# Reading an antibody interface on D-ribose pyranase

A glutamate at the end of a helix marks this site on D-ribose pyranase from Pseudomonas fluorescens. Our starting binder, an antibody Fv, surrounds it with aromatic side chains. Every structure and outcome here is computed rather than measured.

Target: MKKTPLLNVALSRLIASLGHGDVVVIGDAGLPVPPGVELIDLALTHGVPDFVSTLKVVLSEMQVESHALAKEIFDKQPTALSTLDELNDEGSLGRRDLLSHEQFKVLSRQARAIVRTGECQPYCNIVLVAGVTF

Starting binder: VH: QVQLVQSGAEVKKPGASVKVSCKASGYGSDISFINWMRQAPGQGLEWMGWINSFINKIKYADKFQGRVTFTLDTSISTAYMELSRLRSDDTAVYYCARRIVYSDGVKEYWGQGTLVTVSS VL: DVVMTQSPLSLPVTLGQPASISCRSSQSVLMGDGVNMLHWYLQKPGQSPQLLIYKASNRYSGVPDRFSGSGSGTDFTLKISRVEAEDVGVYYCMQTLYHPFTFGQGTKLEIK

Here is the predicted structure of the unmutated complex.
Amino acid sequence: MKKTPLLNVALSRLIASLGHGDVVVIGDAGLPVPPGVELIDLALTHGVPDFVSTLKVVLSEMQVESHALAKEIFDKQPTALSTLDELNDEGSLGRRDLLSHEQFKVLSRQARAIVRTGECQPYCNIVLVAGVTF
Amino acid sequence: QVQLVQSGAEVKKPGASVKVSCKASGYGSDISFINWMRQAPGQGLEWMGWINSFINKIKYADKFQGRVTFTLDTSISTAYMELSRLRSDDTAVYYCARRIVYSDGVKEYWGQGTLVTVSS
Amino acid sequence: DVVMTQSPLSLPVTLGQPASISCRSSQSVLMGDGVNMLHWYLQKPGQSPQLLIYKASNRYSGVPDRFSGSGSGTDFTLKISRVEAEDVGVYYCMQTLYHPFTFGQGTKLEIK
């Protein structure tokens, strides 16, 4: 068994293949998946896996130079928001961009993959832009 | 309420190493995200880096890369900073700090500081 | 590295009078969400630094309302409306947008 927290084979392969500037989206259970974008569907049931647990595992393996959120997350105040802000304050997510939800969906069309979680709270979606790994 | 308690003052010779501990205590204490700073006598503050066990990452300021190591022992809620190949200009007070973000604000905790004196 | 420049470096003030400290960054510290990643600390004699103002203008819990922060981008100001004896110490600005995180040189506030 691997000693890292990331056990999922599809996600391990994705992260290992990322180049600088590649886009990965981690989304809630309701996030639309554009045609032609790879879906890594982790959703088992309502709330499993949750967004924060999935983000934590991805960040343990991925270097991130910037991220994007839909502005609406700040109105809806899902429980993940305080974790996102803590990571942002420490610089672990790189620069933050805020988009409308519609702009977020447009950007997601460029994603290398979308990782779907079982998260049920709205607007728990993040775009991660890969940075330099060395 | 969280408290960060650091190990006591140390006197070292040039070329030695020092390991400073930072123990979190208090209900709900969490050391998963710790920043390290230092302050030379009569000087300003300098950020050394952070360790984040929540995302399994460490960031060192370039100035300390190769000489500093951050570790965590979660079983005893203790963070460590080890600085090797000490020089006289490493004489400073070393601080650990933790910021926690809540929906209605932040809480920030600093250790009391650890004086490390490097003299020949 | 982002250089943080404070002015003045020494600030003698008469009790009860206002004080103002400037902090300028070599690059904008405005995050893409409209939040300035700029914080103010006070280090009282013999103590660890303590947070006063975070994200340019938010007072930390327990900080008196005579302390206020303002500014955006590259230019920031900490104001004390009426200086009290317990305000003596060294004030630092700090940016946390870019690694390495960097502090200003410090402003030593003293009572005349």
């Amino acid at each position: 068994m691997k000693k890292t927290p990331l056990l999922n084979v599809a996600l391990s392969r994705l992260i290992a293949s990322l180049g600088h500037g590649d886009v990965v989206v981690i989304g809630d259970a309701g996030l639309p998946v554009p045609p032609g974008v790879e879906l890594i569907d982790l959703a088992l049931t309502h709330g499993v896996p949750d967004f924060v647990s999935t983000l934590k595992v991805v960040l343990s393996e991925m270097q991130v130079e910037s991220h994007a959120l839909a502005k609406e997350i700040f109105d809806k105040q899902p429980t993940a928001l305080s974790t996102l802000d803590e990571l942002n304050d420490e610089g672990s997510l790189g620069r933050r961009d805020l988009l409308s939800h519609e702009q977020f969906k447009v950007l997601s069309r460029q994603a290398r993959a979308i990782v779907r979680t079982g998260e049920c709270q709205p607007y728990c979606n993040i775009v991660l832009v890969a940075g330099v790994t060395f | 309420q969280v408290q960060l308690v650091q190990s006591g003052a140390e006197v070292k010779k040039p070329g030695a190493s020092v390991k400073v501990s930072c123990k979190a205590s208090g209900y709900g204490s969490d050391i998963s995200f710790i920043n390290w700073m230092r302050q030379a006598p009569g000087q300003g503050l300098e950020w050394m880096g952070w360790i984040n066990s929540f995302i399994n990452k460490i960031k060192y300021a370039d100035k300390f890369q190769g000489r500093v190591t951050f570790t965590l022992d979660t079983s005893i809620s203790t963070a460590y900073m080890e600085l090797s190949r000490l020089r006289s200009d490493d004489t400073a007070v070393y601080y650990c700090a933790r910021r926690i973000v809540y929906s209605d604000g932040v809480k920030e905790y600093w250790g009391q500081g650890t004086l490390v004196t490097v003299s020949s | 590295d982002v250089v943080m420049t404070q002015s003045p470096l020494s600030l003698p003030v008469t009790l009860g009078q206002p004080a103002s400290i400037s902090c300028r960054s070599s690059q904008s510290v405005l995050m893409g969400d409209g939040v300035n990643m700029l914080h103010w600390y006070l280090q009282k004699p013999g103590q660890s630094p303590q947070l006063l103002i975070y994200k340019a203008s938010n007072r930390y819990s327990g900080v008196p309302d005579r302390f206020s922060g303002s500014g955006s981008g590259t230019d920031f100001t900490l104001k004390i409306s009426r200086v009290e004896a317990e305000d003596v110490g060294v004030y630092y600005c700090m940016q946390t947008l870019y690694h390495p995180f960097t502090f200003g040189q410090g402003t030593k506030l003293e009572i005349k």

That glutamate is E90. Binder positions are marked VH or VL, and unmarked residues belong to the target. Numbering is sequential along each chain.

## The helices and the neighbouring strand

Problem: VH I55 rests against L59 and L87, VL G32 pairs backbones with R96, and VL L97 grazes R95. Would I to F at VH position 55, G to M at VL 32 and L to K at VL 97 strengthen the grip?

Solution: No, the predicted grip is far weaker. No reliable pose emerges, so contacts cannot explain why.

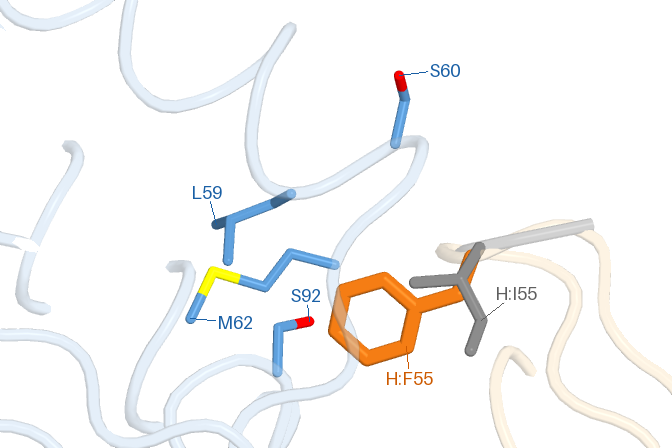
VH I to F at 55 near L59 and M62, with the old binder overlaid on the new pose: old side chain gray, new orange, target blue. Only one of the repeated predictions is pictured each time, with dashes for its possible hydrogen bonds; the text counts only contacts that most of the models share.

Problem: VH F33 touches E90, and VL M37 touches D89. Is it bad news to combine F to Y at VH position 33, I to Q at VH 55 and M to N at VL 37?

Solution: Yes, very bad news for predicted binding. Placement is uncertain, though added polarity may spoil the packing.

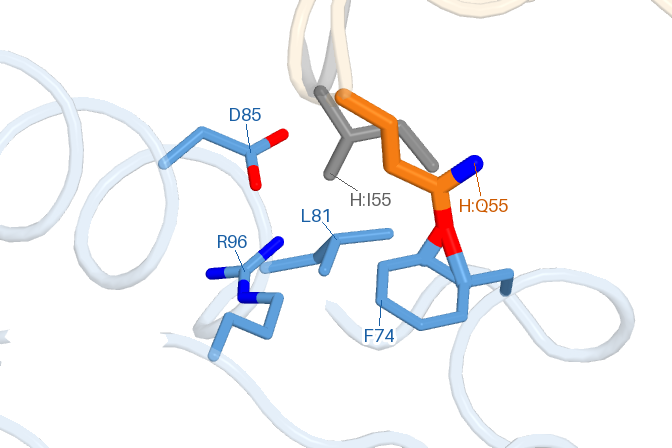
VH I to Q at 55 with L81 and D85, old binder overlaid on the new pose.

Problem: VH N52 brushes L87 and S92, VL K55 salt-bridges D89, and VL H99 touches G91 and hydrogen-bonds to E90's backbone. Do N to T at VH position 52, K to H at VL 55 and H to Y at VL 99 reduce the hold?

Solution: Yes, the modelled hold drops sharply, leaving no trustworthy pose to interpret.

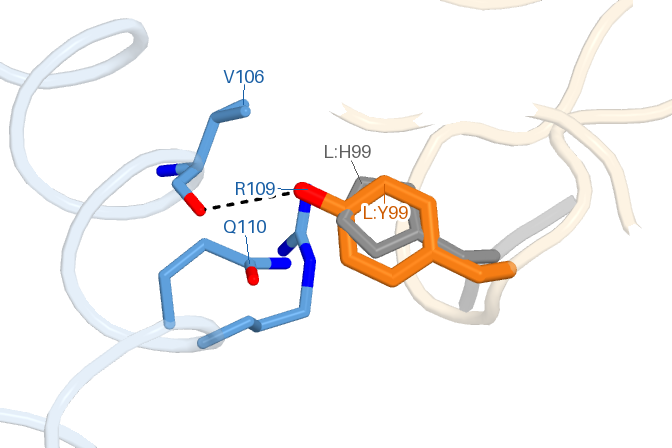
VL H to Y at 99 with R109 and Q110, old binder overlaid on the new pose.

Problem: VL D33 salt-bridges R96 and touches L98. Tell me whether D to Y at VL position 33, H to N at VL 99 and I to R at VH 55 leave binding better or worse.

Solution: Far worse, by prediction. The pose is unresolved; losing the charge partner for R96 may contribute.

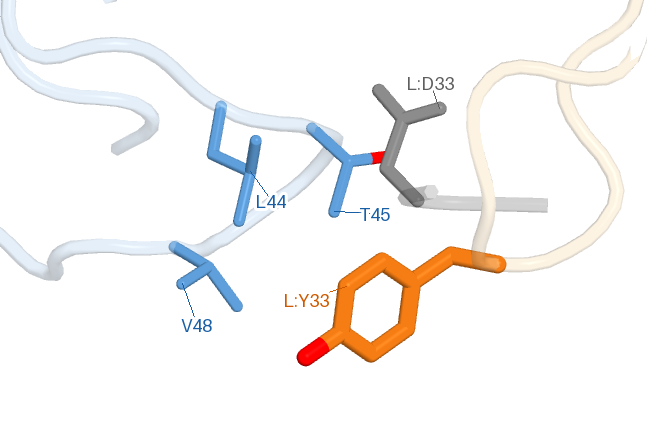
VL D to Y at 33 with L44 and V48, old binder overlaid on the new pose.

Problem: The backbone of VL L30 hydrogen-bonds to R95. Would L to Q at position 30, D to S at 33 and L to E at 97, all in VL, strengthen the grip?

Solution: No, the computed grip weakens greatly, without a dependable pose. The acid facing R96 is again gone, but its role is not isolated.

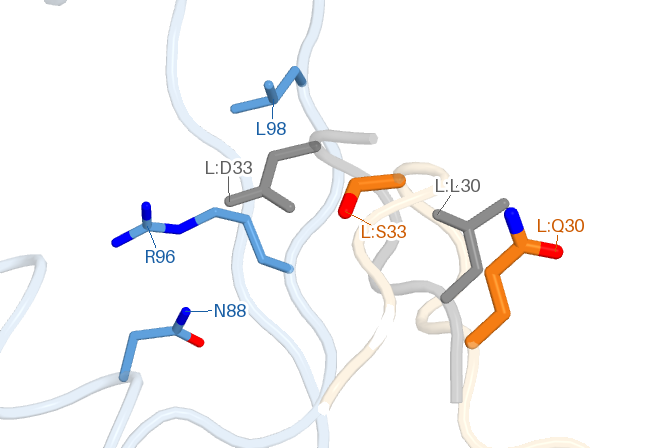
VL D to S at 33 and L to Q at 30, with N88, R96 and L98.

Problem: VH R99 lightly touches E86 and D89. Are R to Y at VH position 99, M to Y at VL 37 and K to I at VL 55 bad news?

Solution: Yes, predicted binding is much poorer. The geometry is uncertain, but removing positive charges beside an acidic helix plausibly hurts.

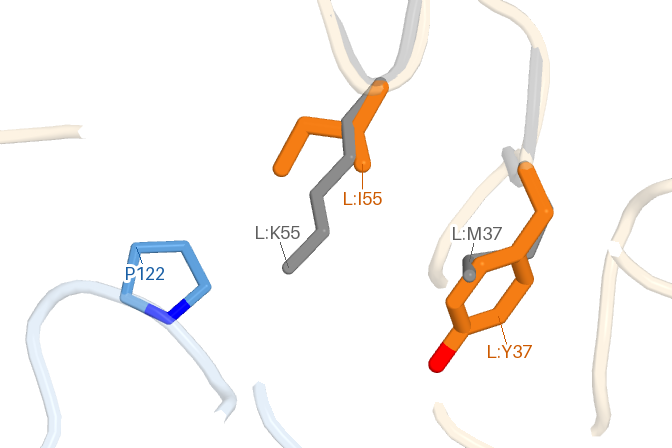
VL K to I at 55 and M to Y at 37 with P122, old binder overlaid on the new pose.

## Around target E90

Problem: VH W50 hydrogen-bonds to E90's backbone, while VH N35 has no steady contact. Do F to H at position 33, N to Y at 35 and W to K at 50, all in VH, reduce the hold?

Solution: No, the predicted hold is about unchanged. VH H33 hydrogen-bonds to E86, VH Y35 touches E90, and VH K50 salt-bridges E90. Losses elsewhere, including the VL K55 bridge, may cancel these gains.

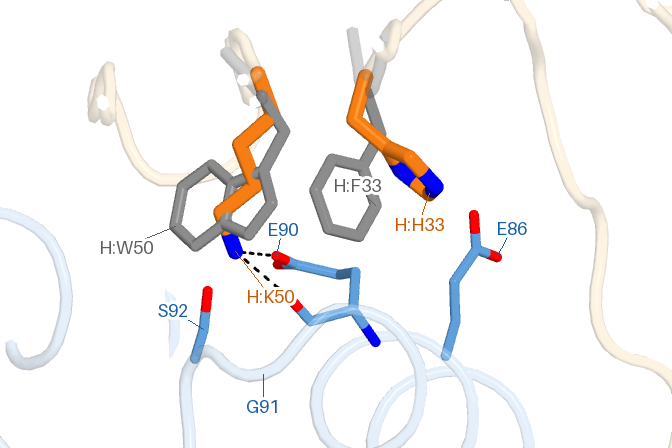
VH W to K at 50 and F to H at 33, with E86 and E90.

Problem: VH K57 hydrogen-bonds to the backbones of L59 and M62. Is binding better or worse with F to L at position 33, W to H at 50 and K to H at 57, all in VH?

Solution: Much worse in the prediction, with no credible pose. Perhaps the shorter side chains miss their partners. The starting binder remains the running best.

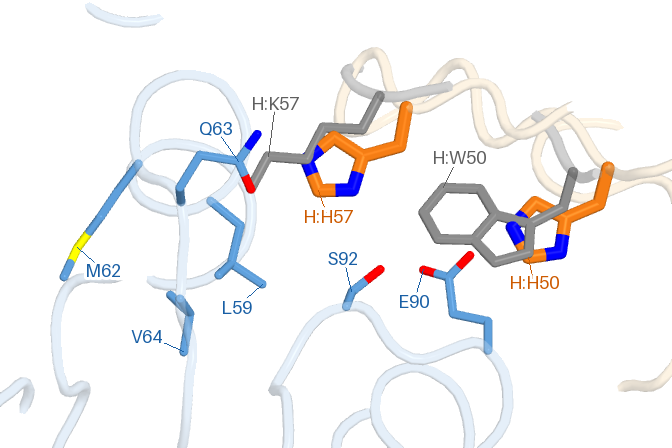
VH K to H at 57 and W to H at 50, with L59, M62 and E90.

## Target K56 and the acidic helix

Problem: VH F54 lies against V52, K56, T83 and L87. Would F to D at VH position 54 strengthen the grip?

Solution: Yes, predicted binding strengthens greatly, and this mutant becomes the running best. VH D54 salt-bridges K56. Matching that charge apparently outweighs losing the ring's packing and the bridge from VH R98 to E86.

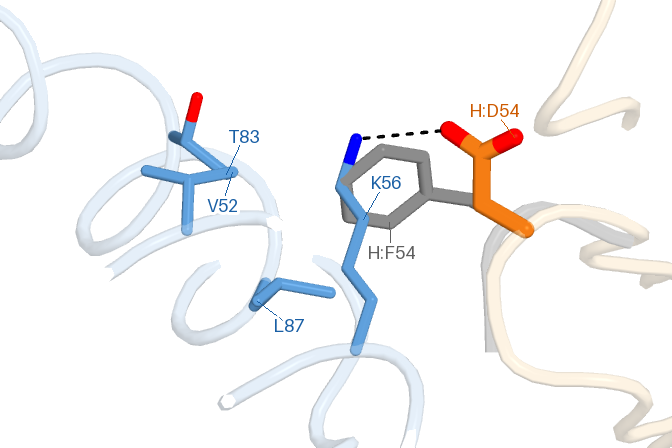
VH F to D at 54, with V52, K56, T83 and L87.

Problem: VH S29 has no steady contact, while VH F33 and VL H99 flank E90. Are S to A at VH position 29, F to H at VH 33 and H to F at VL 99 bad news?

Solution: No, they are good news for modelled binding, and all carry forward. VH H33 hydrogen-bonds to E90, VL F99 keeps only the G91 contact, and VH R98 and VH R99 bridge E86 and D89 respectively. Better pairing of these acids may explain the gain.

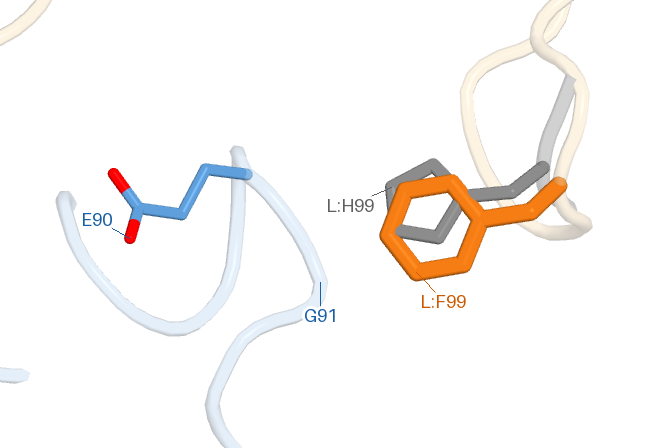
VL H to F at 99, with E90 and G91.

Problem: VH D54 pairs with K56; VH I31 and VH D104 lack steady contacts. Do I to L at position 31, D to Y at 54 and D to S at 104, all in VH, reduce the hold?

Solution: Yes, the expected hold falls steeply. VH Y54 touches V52, K56 and T83 but cannot form the salt bridge, a likely cost, although the other mutations may contribute.

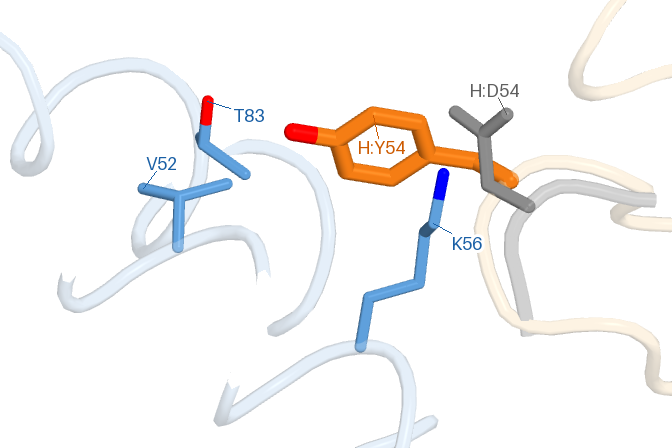
VH D to Y at 54, with V52, K56 and T83.

Problem: VH N56 touches S60, VH V101 lies along S82, D85 and E86, and VL T96 skims D89. Tell me whether N to H at VH position 56, V to Q at VH 101 and T to Y at VL 96 leave binding better or worse.

Solution: Neither; predicted binding looks about equal, so the running best stays. VH H56 reaches K2 and P5, VH Q101 adds a backbone hydrogen bond to E86, and VL Y96 meets D89. Lost bridges to E86 and D89 may offset this.

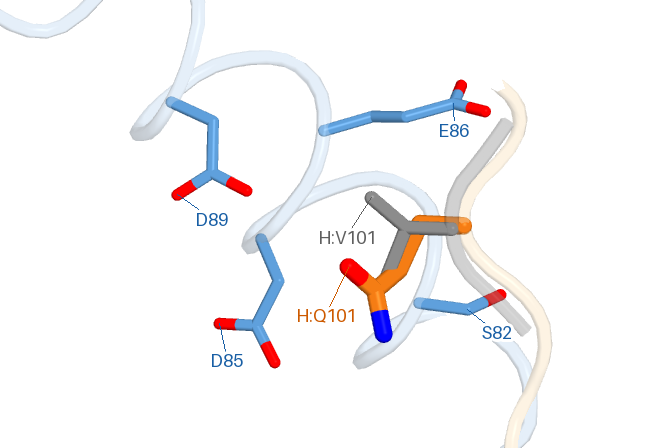
VH V to Q at 101, with S82, D85 and E86.

Problem: VL M31 leans on R95 and R96, and VL F101 on E90. Would M to Q at VL position 31, F to W at VL 101 and D to F at VH 54 strengthen the grip?

Solution: No, computed binding stays roughly where it was, and nothing carries forward. VL W101 still touches E90. VL Q31 hydrogen-bonds to N88 and R96's backbone, perhaps compensating for the lost K56 bridge.

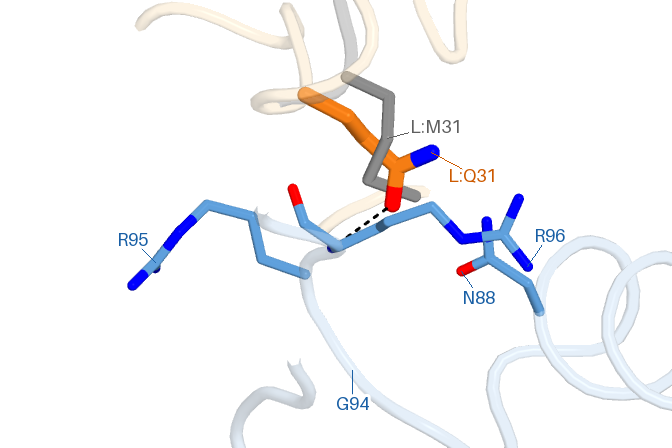
VL M to Q at 31, with N88, R95 and R96.

Problem: VH H33 hydrogen-bonds to E90, VH R98 bridges E86, and VH S103 grazes S82. Are H to Y at position 33, R to E at 98 and S to N at 103, all in VH, bad news?

Solution: Yes, predicted binding suffers badly. VH N103 hydrogen-bonds to S82's backbone, but the E90 bond and the bridges to E86 and D89 disappear. Reversing a positive charge probably suits this acidic helix poorly.

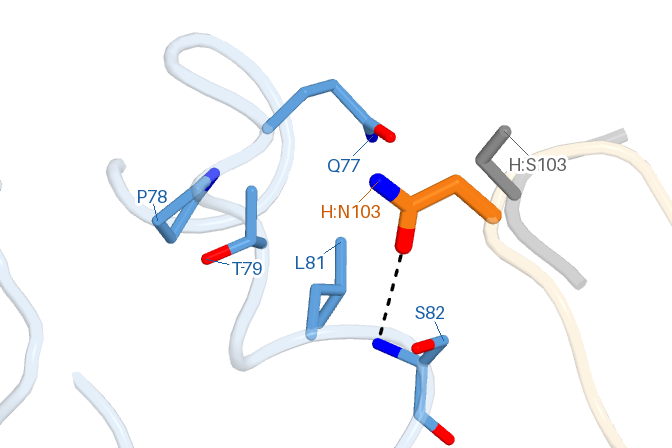
VH S to N at 103, with L81 and S82.

## CDR-H2 and the interface edges

Problem: VH S32 has no steady contact, VH N56 touches S60, and VL M31 meets R95 and R96. Do S to K at VH position 32, N to D at VH 56 and M to Q at VL 31 reduce the hold?

Solution: No, the modelled hold becomes slightly firmer, giving a new running best. VH K32 finds no steady partner, and VH D56 touches P5. VL Q31 again bonds to N88 and R96, which may help.

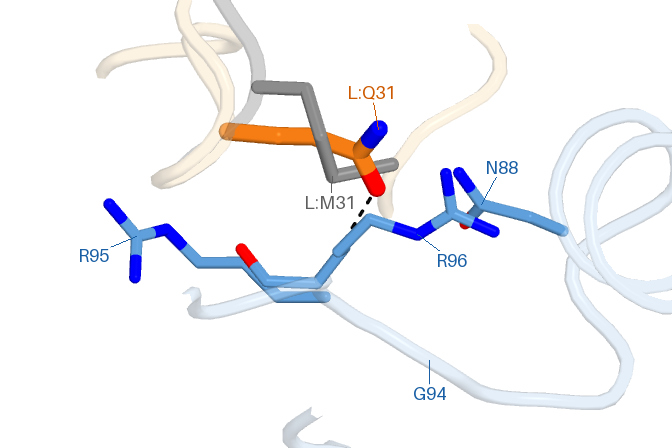
VL M to Q at 31, with N88, G94 and R96.

Problem: VH I55 now rests against K56 and L87. Does I to D at VH position 55 leave binding better or worse?

Solution: Far worse, as predicted binding goes. VH D55 touches L59 and S60 but sits close to E90, which loses its hydrogen bond to VH H33. Repulsion between the acids is a likely cause.

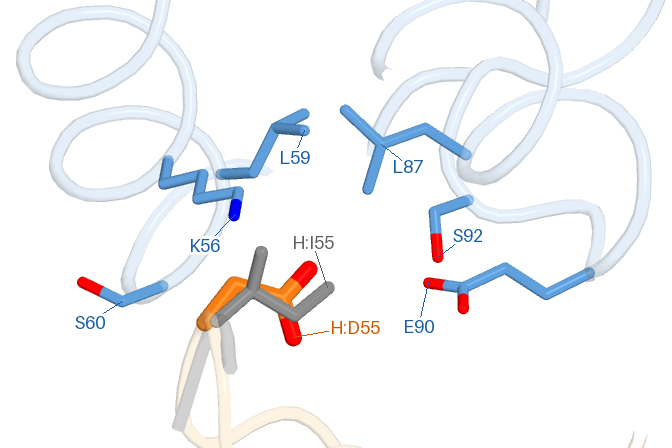
VH I to D at 55, with L59, S60 and E90.

Problem: VH D56 touches P5, and VL F101 touches E90. Would I to Y at VH position 55, D to S at VH 56 and F to N at VL 101 strengthen the grip?

Solution: No, predicted binding barely moves, and the running best stands. VH Y55 keeps the K56 and L87 packing and hydrogen-bonds to E90 and S92, while VH S56 touches K2. These gains may balance VL N101 letting go of E90.

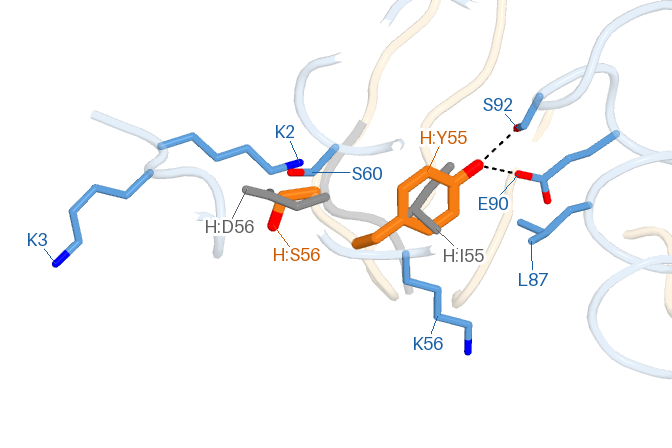
VH I to Y at 55 and D to S at 56, with K2, E90 and S92.

## The whole interface

The overall best carries A29, K32, H33, D54 and D56 in VH, and Q31 and F99 in VL. It has a confident modelled interface and is predicted to bind far better than the start.

Final binder: VH: QVQLVQSGAEVKKPGASVKVSCKASGYGADIKHINWMRQAPGQGLEWMGWINSDIDKIKYADKFQGRVTFTLDTSISTAYMELSRLRSDDTAVYYCARRIVYSDGVKEYWGQGTLVTVSS VL: DVVMTQSPLSLPVTLGQPASISCRSSQSVLQGDGVNMLHWYLQKPGQSPQLLIYKASNRYSGVPDRFSGSGSGTDFTLKISRVEAEDVGVYYCMQTLYFPFTFGQGTKLEIK

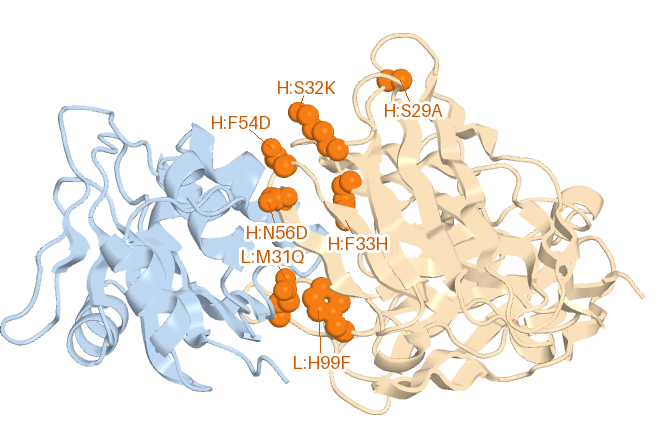
The final complex, target pale blue and binder pale orange, with side chains that differ from the start as orange spheres.

What does this target want? The predictions most clearly favor an acid at VH 54, facing K56. Around E90, they favor histidine at VH 33 among aromatics at VH 50, VL 99 and VL 101, with arginine at VH 99 meeting D89. Beside R96, they favor glutamine at VL 31, an acid at VL 33 and backbone pairing along the strand. Those further preferences rest on combined mutations, so they are less certain.

The predictions argue against an acid at VH 55, where isoleucine packs and tyrosine appears tolerated. More tentatively, they discourage removing the acid facing R96 or stripping positive charge from beside E86 and D89.